Client: The target is an HTH hxlR-type domain-containing protein, or one domain of it: MNQSDICPRFEKAVELLSKRWVALIVFQLLSSPQRFSEIEAALTNLSGRVLSERLKELEAAGIVKREVFAETPVRIEYSLTDMGRSLAPVFEEISKWSTEWITLES

My starting binder is an antibody Fv: VH: EVQLQQSGPELVKPGASVKISCKASGYSFTLSNMNWVKQSHGKNLEWIGLIYPITDYTRYNQKFKGKATLTVDKSSRTAYMELLSLTSEDSAVYYCARFSIISGGLAVWGAGTTVTVSS VL: DIQMTQTTSSLSASLGDRVTISCRASQDIRNYLHWYQQKPDGTVNLLIFYASRLNSGVPSRFSGSGSGTDYSLTISNLEQEDIATYFCQQTYSSSATFGGGTKLEIK

Predicted complex (target, then binder):
């Protein structure tokens, strides 16, 4: 791997992870698989349209898995892939850093 | 070093209510959910529910809807559980436990709060 | 609710033994299964998460296995500090549930 390959991968990761709601959706799914309505209820300021767009983006990135269970009625669940769960320590470090250095009043 | 400090033991009469506390240290209080667990007679563990401090969203075990109410105070990093209309069946040890986004389970538990309901 | 059954409520073993504790779910929980140790003083430790992943700081003599509805916790080379009650927990459903616990004693 050369230096130029590292920069594009890092830029792509930051672009995805910085999108509004991505971290909170991942946090919701770290605790358990959830249906769309459960994620929506937990993230009360997030519209259903934006949630749908974020879940599609996260699924396309390989972070979230959408599963359809043939039940009556049909059950659709969202969960994290192994790639998605591997983001937990990344967000933990961001949280530690922001707690130390970021102020909300300036 | 993450720690959860729970309020002390409670001796209460039937029909009363009690509010117990769980103060978090070491981690950002708002990034993960806080869970509550009942242990009866030193053996059975029952999940009561959880609260997400960021949104105040709560989720309850159906058995405890109407019995328990979960709240948080973000400024003091404290989670609370209020138990209503106490009976002898509510006598138990109550734990708070923090979900760990790193481990995916309840990695940090408080020491427990003993609630004793007697006349 | 998903019921979690630990059929063995109490177990006696000798130091150095290999012990296996079983946990069965009433339906498929897709490896959303965690193991906890409660010491006699009431202290609770997370041992295993997601069926088989070892939590940080937990000795490697602890391991988890299983899938679907059937899961196991194995303790190899049993030590005195392993005297405790062991609980499984599922988090697949929105209402998490615990097994009834298995108390481990040293003969």
């Amino acid at each position: 791997m050369n230096q130029s390959d590292i920069c594009p991968r890092f830029e792509k990761a930051v672009e995805l992870l910085s999108k509004r709601w991505v971290a909170l959706i991942v946090f919701q799914l770290l605790s358990s698989p959830q249906r769309f309505s459960e994620i929506e209820a937990a993230l009360t300021n997030l519209s259903g349209r934006v949630l749908s767009e974020r879940l599609k983006e996260l699924e396309a990135a390989g972070i979230v898995k959408r599963e359809v269970f043939a039940e009556t009625p049909v059950r659709i669940e969202y969960s994290l892939t192994d790639m998605g769960r591997s983001l937990a320590p990344v967000f933990e470090e961001i949280s530690k850093w922001s707690t130390e250095w970021i102020t909300l009043e300036s | 070093e993450v720690q959860l400090q729970q309020s002390g033991p409670e001796l209460v009469k039937p029909g009363a209510s009690v509010k117990i506390s769980c103060k978090a240290s070491g981690y950002s209080f708002t990034l993960s959910n806080m869970n509550w667990v009942k242990q009866s007679h030193g053996k059975n563990l029952e999940w009561i529910g959880l609260i997400y401090p960021i949104t105040d969203y709560t989720r309850y075990n159906q058995k405890f809807k109407g019995k328990a109410t979960l709240t948080v105070d973000k400024s003091s990093r404290t989670a609370y559980m209020e138990l209503l209309s106490l009976t002898s069946e509510d006598s138990a040890v109550y734990y708070c436990a923090r979900f760990s986004i790193i481990s995916g389970g309840l990695a940090v538990w408080g020491a427990g709060t003993t609630v004793t309901v007697s006349s | 609710d998903i019921q979690m059954t630990q059929t063995t409520s109490s177990l006696s073993a000798s130091l150095g033994d290999r012990v296996t504790i079983s946990c069965r779910a009433s339906q498929d929980i897709r490896n959303y299964l965690h193991w906890y140790q409660q010491k006699p003083d009431g202290t609770v430790n997370l041992l295993i998460f997601y069926a088989s992943r070892l939590n940080s700081g937990v000795p490697s003599r602890f391991s988890g296995s299983g899938s679907g509805t059937d899961y196991s916790l194995t303790i190899s080379n049993l030590e005195q500090e392993d005297i405790a009650t062991y609980f499984c927990q599922q988090t697949y459903s929105s209402s998490a549930t615990f097994g009834g616990g298995t108390k481990l004693e040293i003969k």

Where do they meet?

Consultant: The heavy chain covers a largely helical patch including F27, Q28, L30, A42 and E92. The light chain reaches loop residue P33, strand residues E67 and E77, and helical R85. Numbering is sequential along each chain; binder residues are marked heavy or light, and the rest are the target's. All structures and binding changes here come from computed predictions, not measurements. Each variant is built on and compared with the best design so far, the incumbent.

Client: Tell me plainly whether heavy I102M + light T91D helps or harms binding.

Consultant: Neither, really, as predicted, so the incumbent stays. In CDR-H3, the longer heavy M102 keeps isoleucine's contact with E92 and adds P89. Light D91, like the threonine, only grazes the target. Heavy I54 gains L24 while heavy Y52 loses its hydrogen bond to Q28, so gains and losses may cancel.

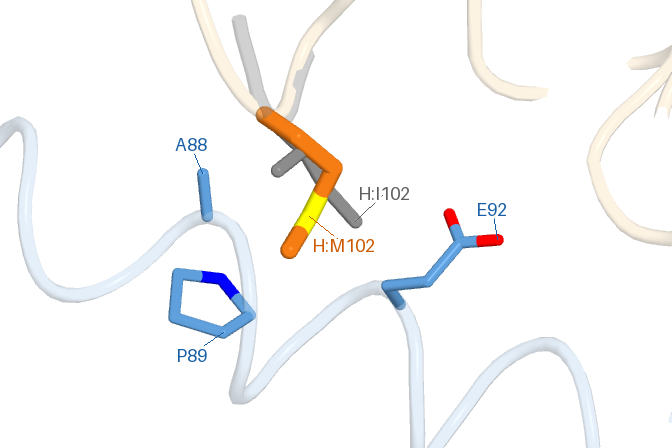
Heavy I102M near A88, P89 and E92, with the old side chain gray, the new one orange and target residues blue. The close-ups each come from a single predicted structure, whose polar contacts are dashed; a bond that most other predictions lack is treated as absent in the text.

Client: Characterise the binding outcome of heavy Y57F + heavy F99Y.

Consultant: Severely impaired predicted binding, with no reliable pose. Heavy Y57, against A41 and A42, gives up a hydroxyl; heavy F99, against L30 and S31, acquires one. A hydroxyl may be hard to accommodate beside L30, but either substitution could be responsible.

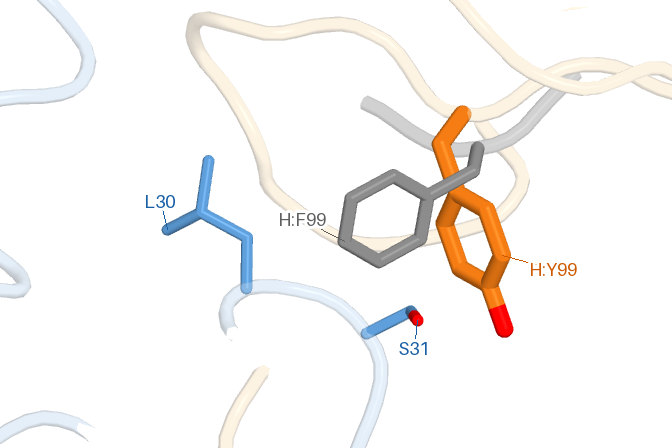
Heavy F99Y with target L30 and S31.

Client: Does heavy Y52N + heavy F99I represent an improvement?

Consultant: No, a large predicted regression, and the binder cannot be placed with confidence. Heavy Y52 in CDR-H2 both lies against Q28 and hydrogen-bonds to it, a double role that short asparagine may not fill. Isoleucine keeps heavy 99 hydrophobic but changes its shape.

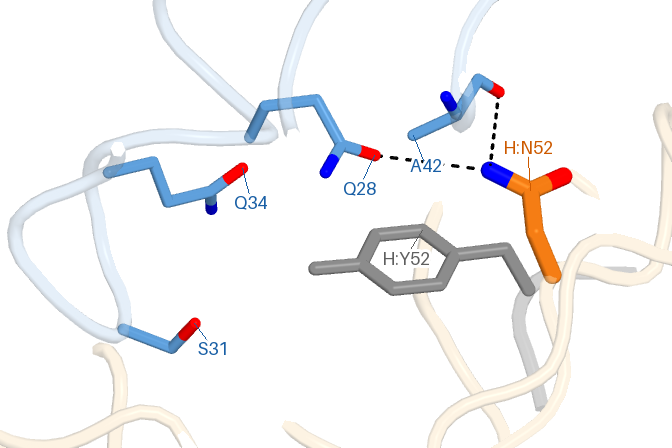
Heavy Y52N with target Q28, S31, Q34 and A42.

Client: Would you expect heavy F99D + light R30I to destabilise the complex?

Consultant: Yes, it is likely much destabilised, and no dependable pose emerges. Aspartate brings a charge to the position facing nonpolar L30. Isoleucine cannot make light R30's salt bridge with E67, although it removes a like charge near K65.

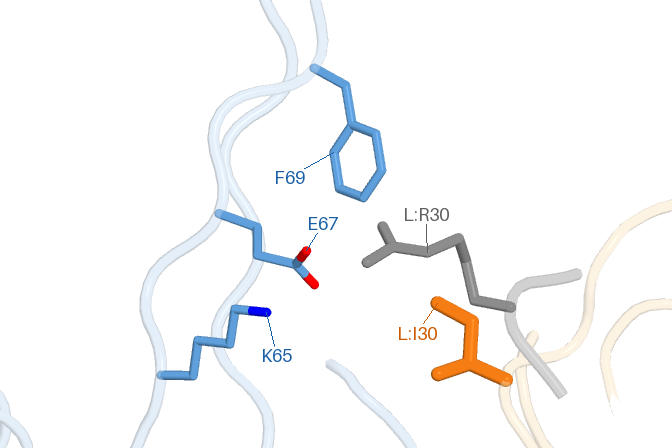
Light R30I with target K65, E67 and F69.

Client: Does heavy N33I + light R53I help or harm?

Consultant: It helps predicted binding, and becomes the incumbent. In CDR-H1, heavy N33 brushes S31, whereas isoleucine brushes F27. Light 53 drops its faint contact with D82 and R85. Nearby, heavy I54 meets L24, heavy R59 hydrogen-bonds to S32, and heavy Y52 switches to Q28's backbone, while heavy T55 and Y57 lose contacts with A42 and A41. The benefit may come from this resettling, since neither new side chain touches much.

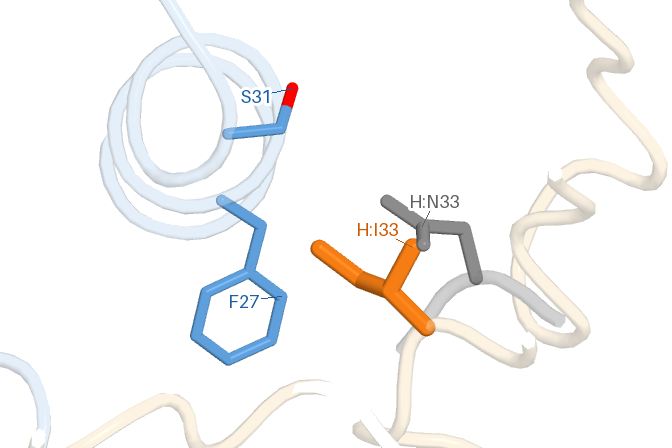
Heavy N33I with target F27 and S31.

Client: How would you characterise heavy Y57R + heavy I101L?

Consultant: Impaired binding, by prediction. Arginine at heavy 57 keeps A42 but loses the ring's contact with Q28. Leucine at heavy 101 keeps L30 and trades A88 and E92 for F27. Either loss might outweigh the added contact around F27.

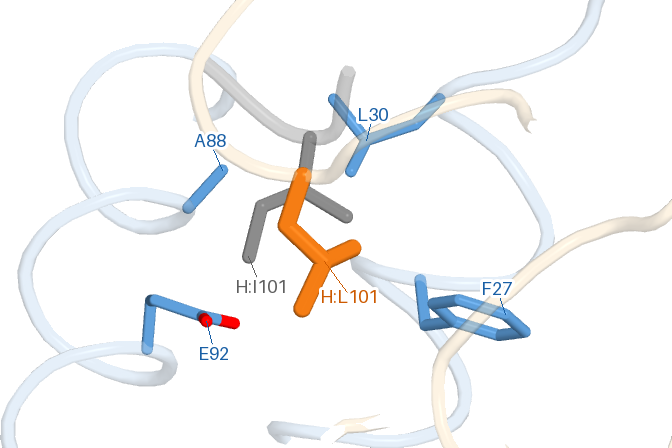
Heavy I101L with target F27, L30, A88 and E92.

Client: Is heavy F99L + light I53R an improvement?

Consultant: Yes, a predicted improvement, and both are carried forward. Heavy L99 still covers L30 and S31, so that contact needs no aromatic ring. The restored light R53 now forms a salt bridge with D82. Heavy I33 gains L30, heavy I101 gains P89 and light R30 gains F69, though light Y50 leaves R85. A closer hydrophobic fit and the charge pairing could both contribute.

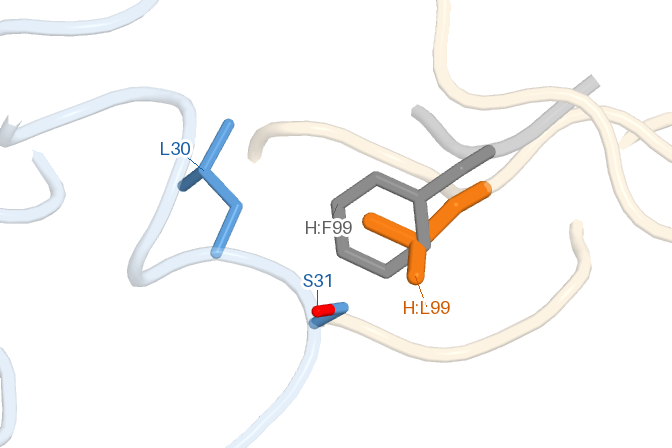
Heavy F99L with target L30 and S31.

Client: Should heavy L99V + light Y92L destabilise the complex?

Consultant: Yes, the prediction is strong destabilisation, without a trustworthy pose. Valine may be too short to cover L30 and S31. Light Y92 in CDR-L3 rests against P33 and E77 and hydrogen-bonds to R75 and E77; leucine has neither its ring nor its hydroxyl.

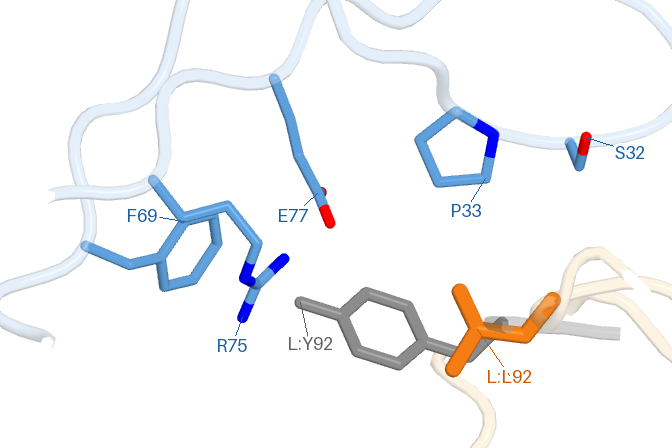
Light Y92L with target S32, P33, F69, R75 and E77.

Client: Plainly, does heavy S100L + light Y32W help or harm?

Consultant: It harms predicted binding badly. Heavy 100 loses its slight touch on R85. In CDR-L1, tryptophan extends tyrosine's P33 contact to S31 and S32. Light Y50 regains R85, but light R53 now lies near that like charge, and heavy Y57 and I101 lose Q28 and P89. The added bulk may disturb the surrounding fit.

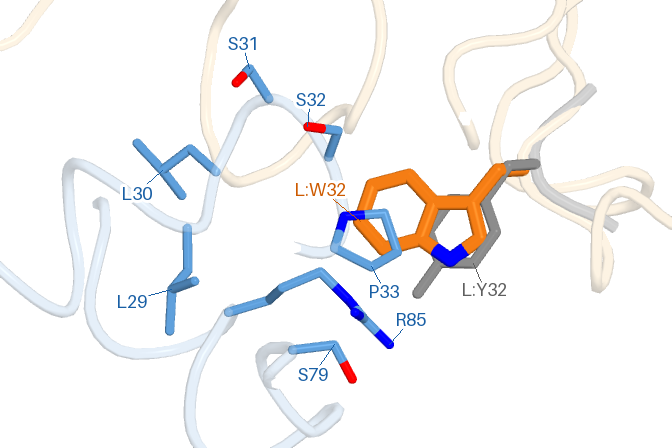
Light Y32W with target L29 through P33, S79 and R85.

Client: What is the outcome of heavy T55L + heavy Y57N?

Consultant: Weaker modelled binding. Leucine turns a glancing contact at heavy 55 into hydrophobic packing with L24 and L43. Heavy N57 stays against A42 and hydrogen-bonds to its backbone, but gives up Q28. Arginine there also loses Q28, which suggests the ring matters, though neither is tested alone.

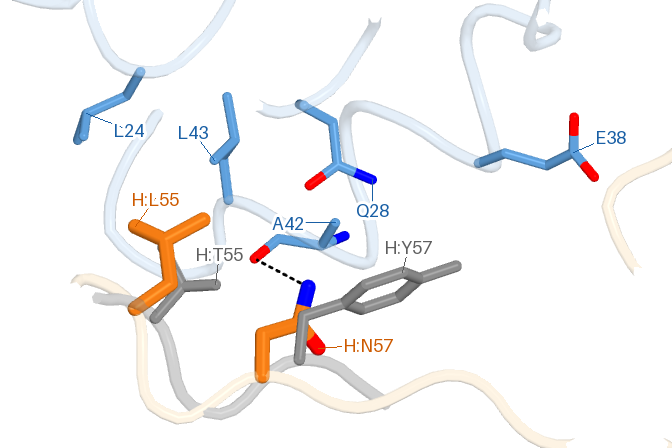
Heavy Y57N + heavy T55L with target L24, Q28, E38, A42 and L43.

Client: Does heavy S100D + heavy I101L improve binding?

Consultant: No, a major regression is predicted. Aspartate forms no salt bridge with R85, losing even serine's faint contact. Heavy L101 gains F27 and keeps L30 and A88, but sheds P89 and E92. Heavy I33, Y57 and R59 also lose their holds on L30, Q28 and S32. Both replacements of heavy S100 accompany large drops, so the loop may need a small residue there.

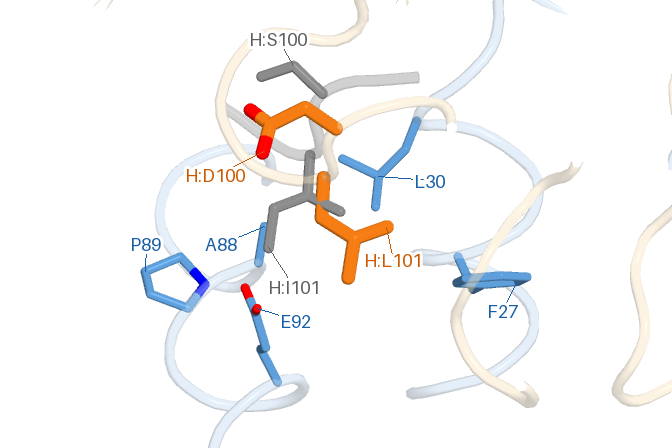
Heavy I101L + heavy S100D with target F27, L30, A88, P89 and E92.

Client: Would heavy L50S + heavy L99T destabilise the complex?

Consultant: Yes, it is likely destabilised, and the pose shifts. Heavy 50 loses its marginal contact with S31, while heavy T99 merely skims S31 and leaves L30. Heavy L31 and I33 part from F27 and L30. New CDR-H2 contacts with A42 and L43 apparently cannot repay the lost hydrophobic cover.

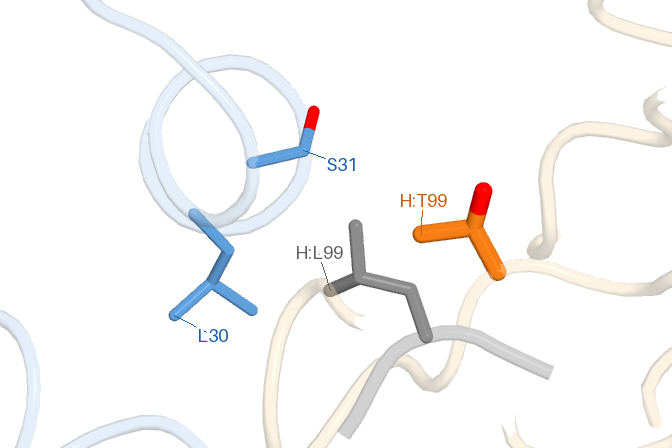
Heavy L99T with target L30 and S31.

Client: Help or harm from light Y32F + light Y92W?

Consultant: Great harm to predicted binding, leaving no credible pose. Both tyrosines lie against P33. The replacements stay aromatic but lack hydroxyls, and tryptophan is bulkier. Light Y92's hydrogen bonds to R75 and E77 are a plausible casualty.

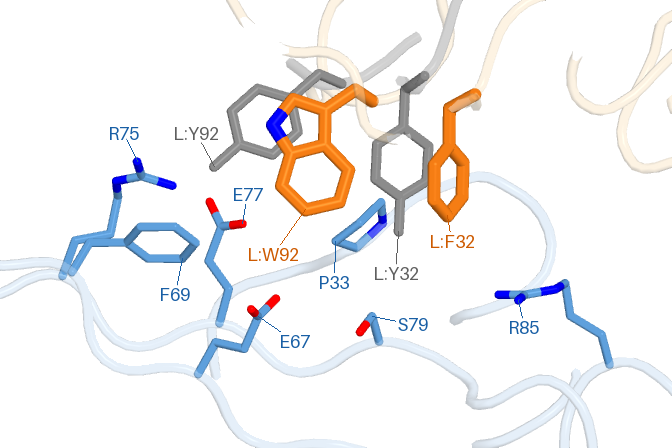
Light Y92W + light Y32F with target P33, E67, F69, R75, E77, S79 and R85.

Client: Characterise light R30F + light Y32W for me.

Consultant: Impaired predicted binding. Light F30 keeps F69 and removes the like charge near K65, but forfeits the E67 salt bridge. Light W32 keeps P33 and adds S32. The extra aromatic contact seems not to replace the charge pair, though tryptophan could itself be costly.

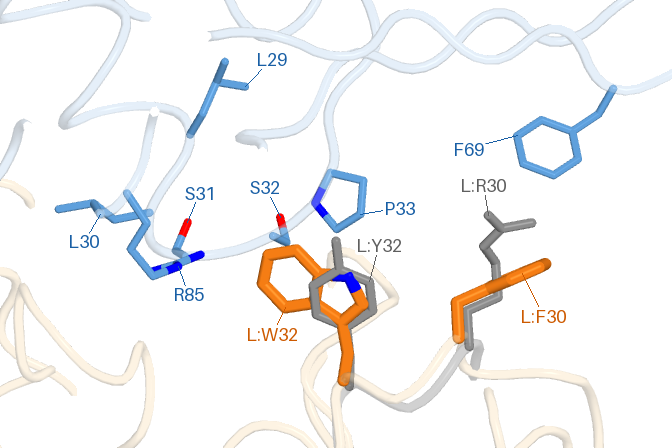
Light Y32W + light R30F with target L29 through P33, F69 and R85.

Client: Does heavy Y52N + heavy I101V represent an improvement?

Consultant: No, a steep predicted regression. Heavy N52 hydrogen-bonds to Q28, but lacks tyrosine's packing there and its bonds to S31 and the Q28 backbone. The shorter heavy V101 keeps A88, P89 and E92 but misses L30, as heavy I33 now does. Light Y92 also loses packing with E77. Smaller side chains probably leave the site underfilled, despite new hydrogen bonds elsewhere.

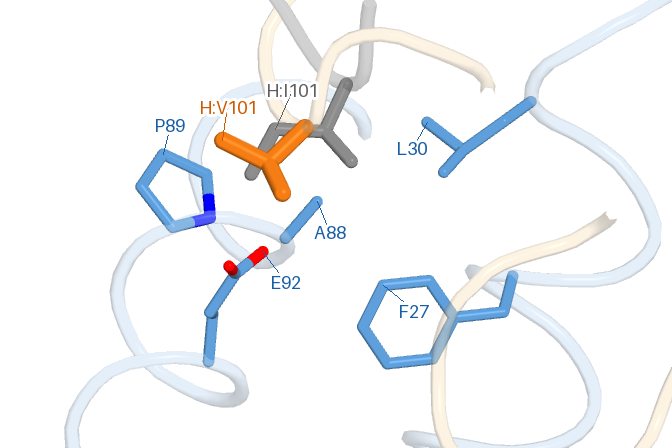
Heavy I101V with target F27, L30, A88, P89 and E92.

Client: Would you expect heavy S28W + light R30I to be destabilising?

Consultant: Yes, very much so; the modelled pose becomes unreliable. Heavy S28 just reaches E92, and tryptophan may crowd that helix. Light I30 again rules out the E67 salt bridge, a plausible cost though never isolated.

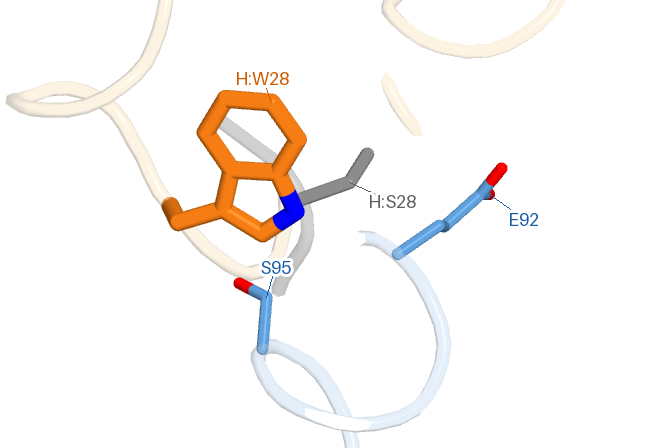
Heavy S28W with target E92 and S95.

Client: Tell me whether heavy I101L + heavy I102T helps or harms.

Consultant: It helps, according to the prediction, and this variant becomes the incumbent. Heavy L101 exchanges L30 and P89 for F27 while keeping A88 and E92. The smaller, polar heavy T102 still meets P89. Leucine reaches F27 in the earlier, losing variants too, but only here keeps E92. Its value may depend on its neighbours, or threonine may supply the gain.

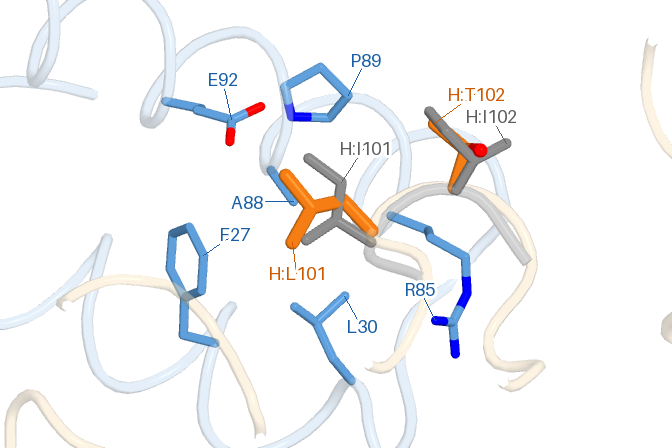
Heavy I101L + heavy I102T with target F27, L30, R85, A88, P89 and E92.

Client: What is the binding outcome of heavy S28V + heavy R59H?

Consultant: Greatly impaired, as modelled. In this incumbent heavy S28 hydrogen-bonds to E92; valine cannot, and rests against S95 and K96 instead. The shorter heavy H59 loses arginine's hydrogen bonds to S31 and S32 and has no stable contact. Those polar losses probably explain the drop.

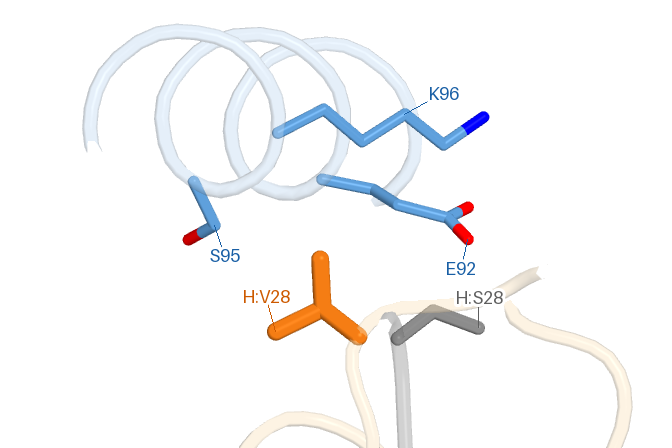
Heavy S28V with target E92, S95 and K96.

Client: Which design comes out best overall?

Consultant: The one carrying heavy N33I + F99L + I101L + I102T, with the light chain back at its starting sequence. Its predicted binding is far better than the start's, and its interface is modelled with confidence: VH: EVQLQQSGPELVKPGASVKISCKASGYSFTLSIMNWVKQSHGKNLEWIGLIYPITDYTRYNQKFKGKATLTVDKSSRTAYMELLSLTSEDSAVYYCARLSLTSGGLAVWGAGTTVTVSS VL: DIQMTQTTSSLSASLGDRVTISCRASQDIRNYLHWYQQKPDGTVNLLIFYASRLNSGVPSRFSGSGSGTDYSLTISNLEQEDIATYFCQQTYSSSATFGGGTKLEIK

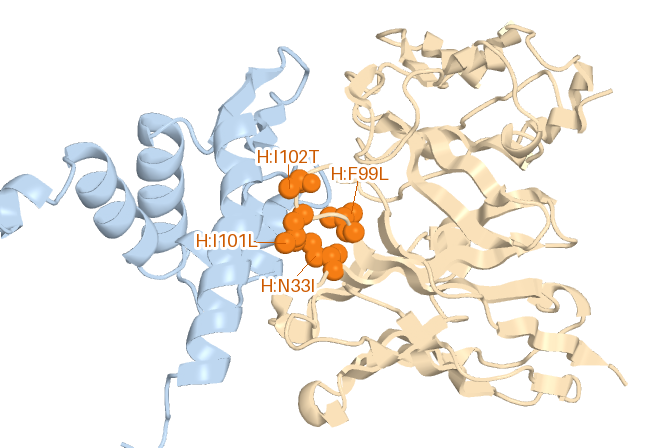
The final complex, target pale blue and binder pale orange, with side chains that differ from the start as orange spheres.

Client: So what does this target want from a binder?

Consultant: The predictions favor aliphatic side chains over F27, L30 and A88: leucine at heavy 31, 99 and 101, and isoleucine at heavy 33. Shape seems to matter at heavy 99, where variants with isoleucine, valine, threonine, aspartate or tyrosine all lose ground. Threonine suffices at heavy 102, beside P89.

Around that patch they favor tyrosines, at heavy 52 and 57 against Q28 and at light 32 and 92 against P33, with heavy 52 and light 92 also hydrogen-bonding. The acidic residues pair with arginines: E67 with light 30, D82 with light 53 and E92 with heavy 98. Heavy S28 bonds to E92, and heavy R59 to S31 and S32.

Because substitutions come in pairs, single-position lessons remain inferences. Still, the predictions argue against replacing heavy S100, enlarging light Y32, shrinking the contact tyrosines, or trading salt bridges and hydrogen bonds for hydrophobic bulk.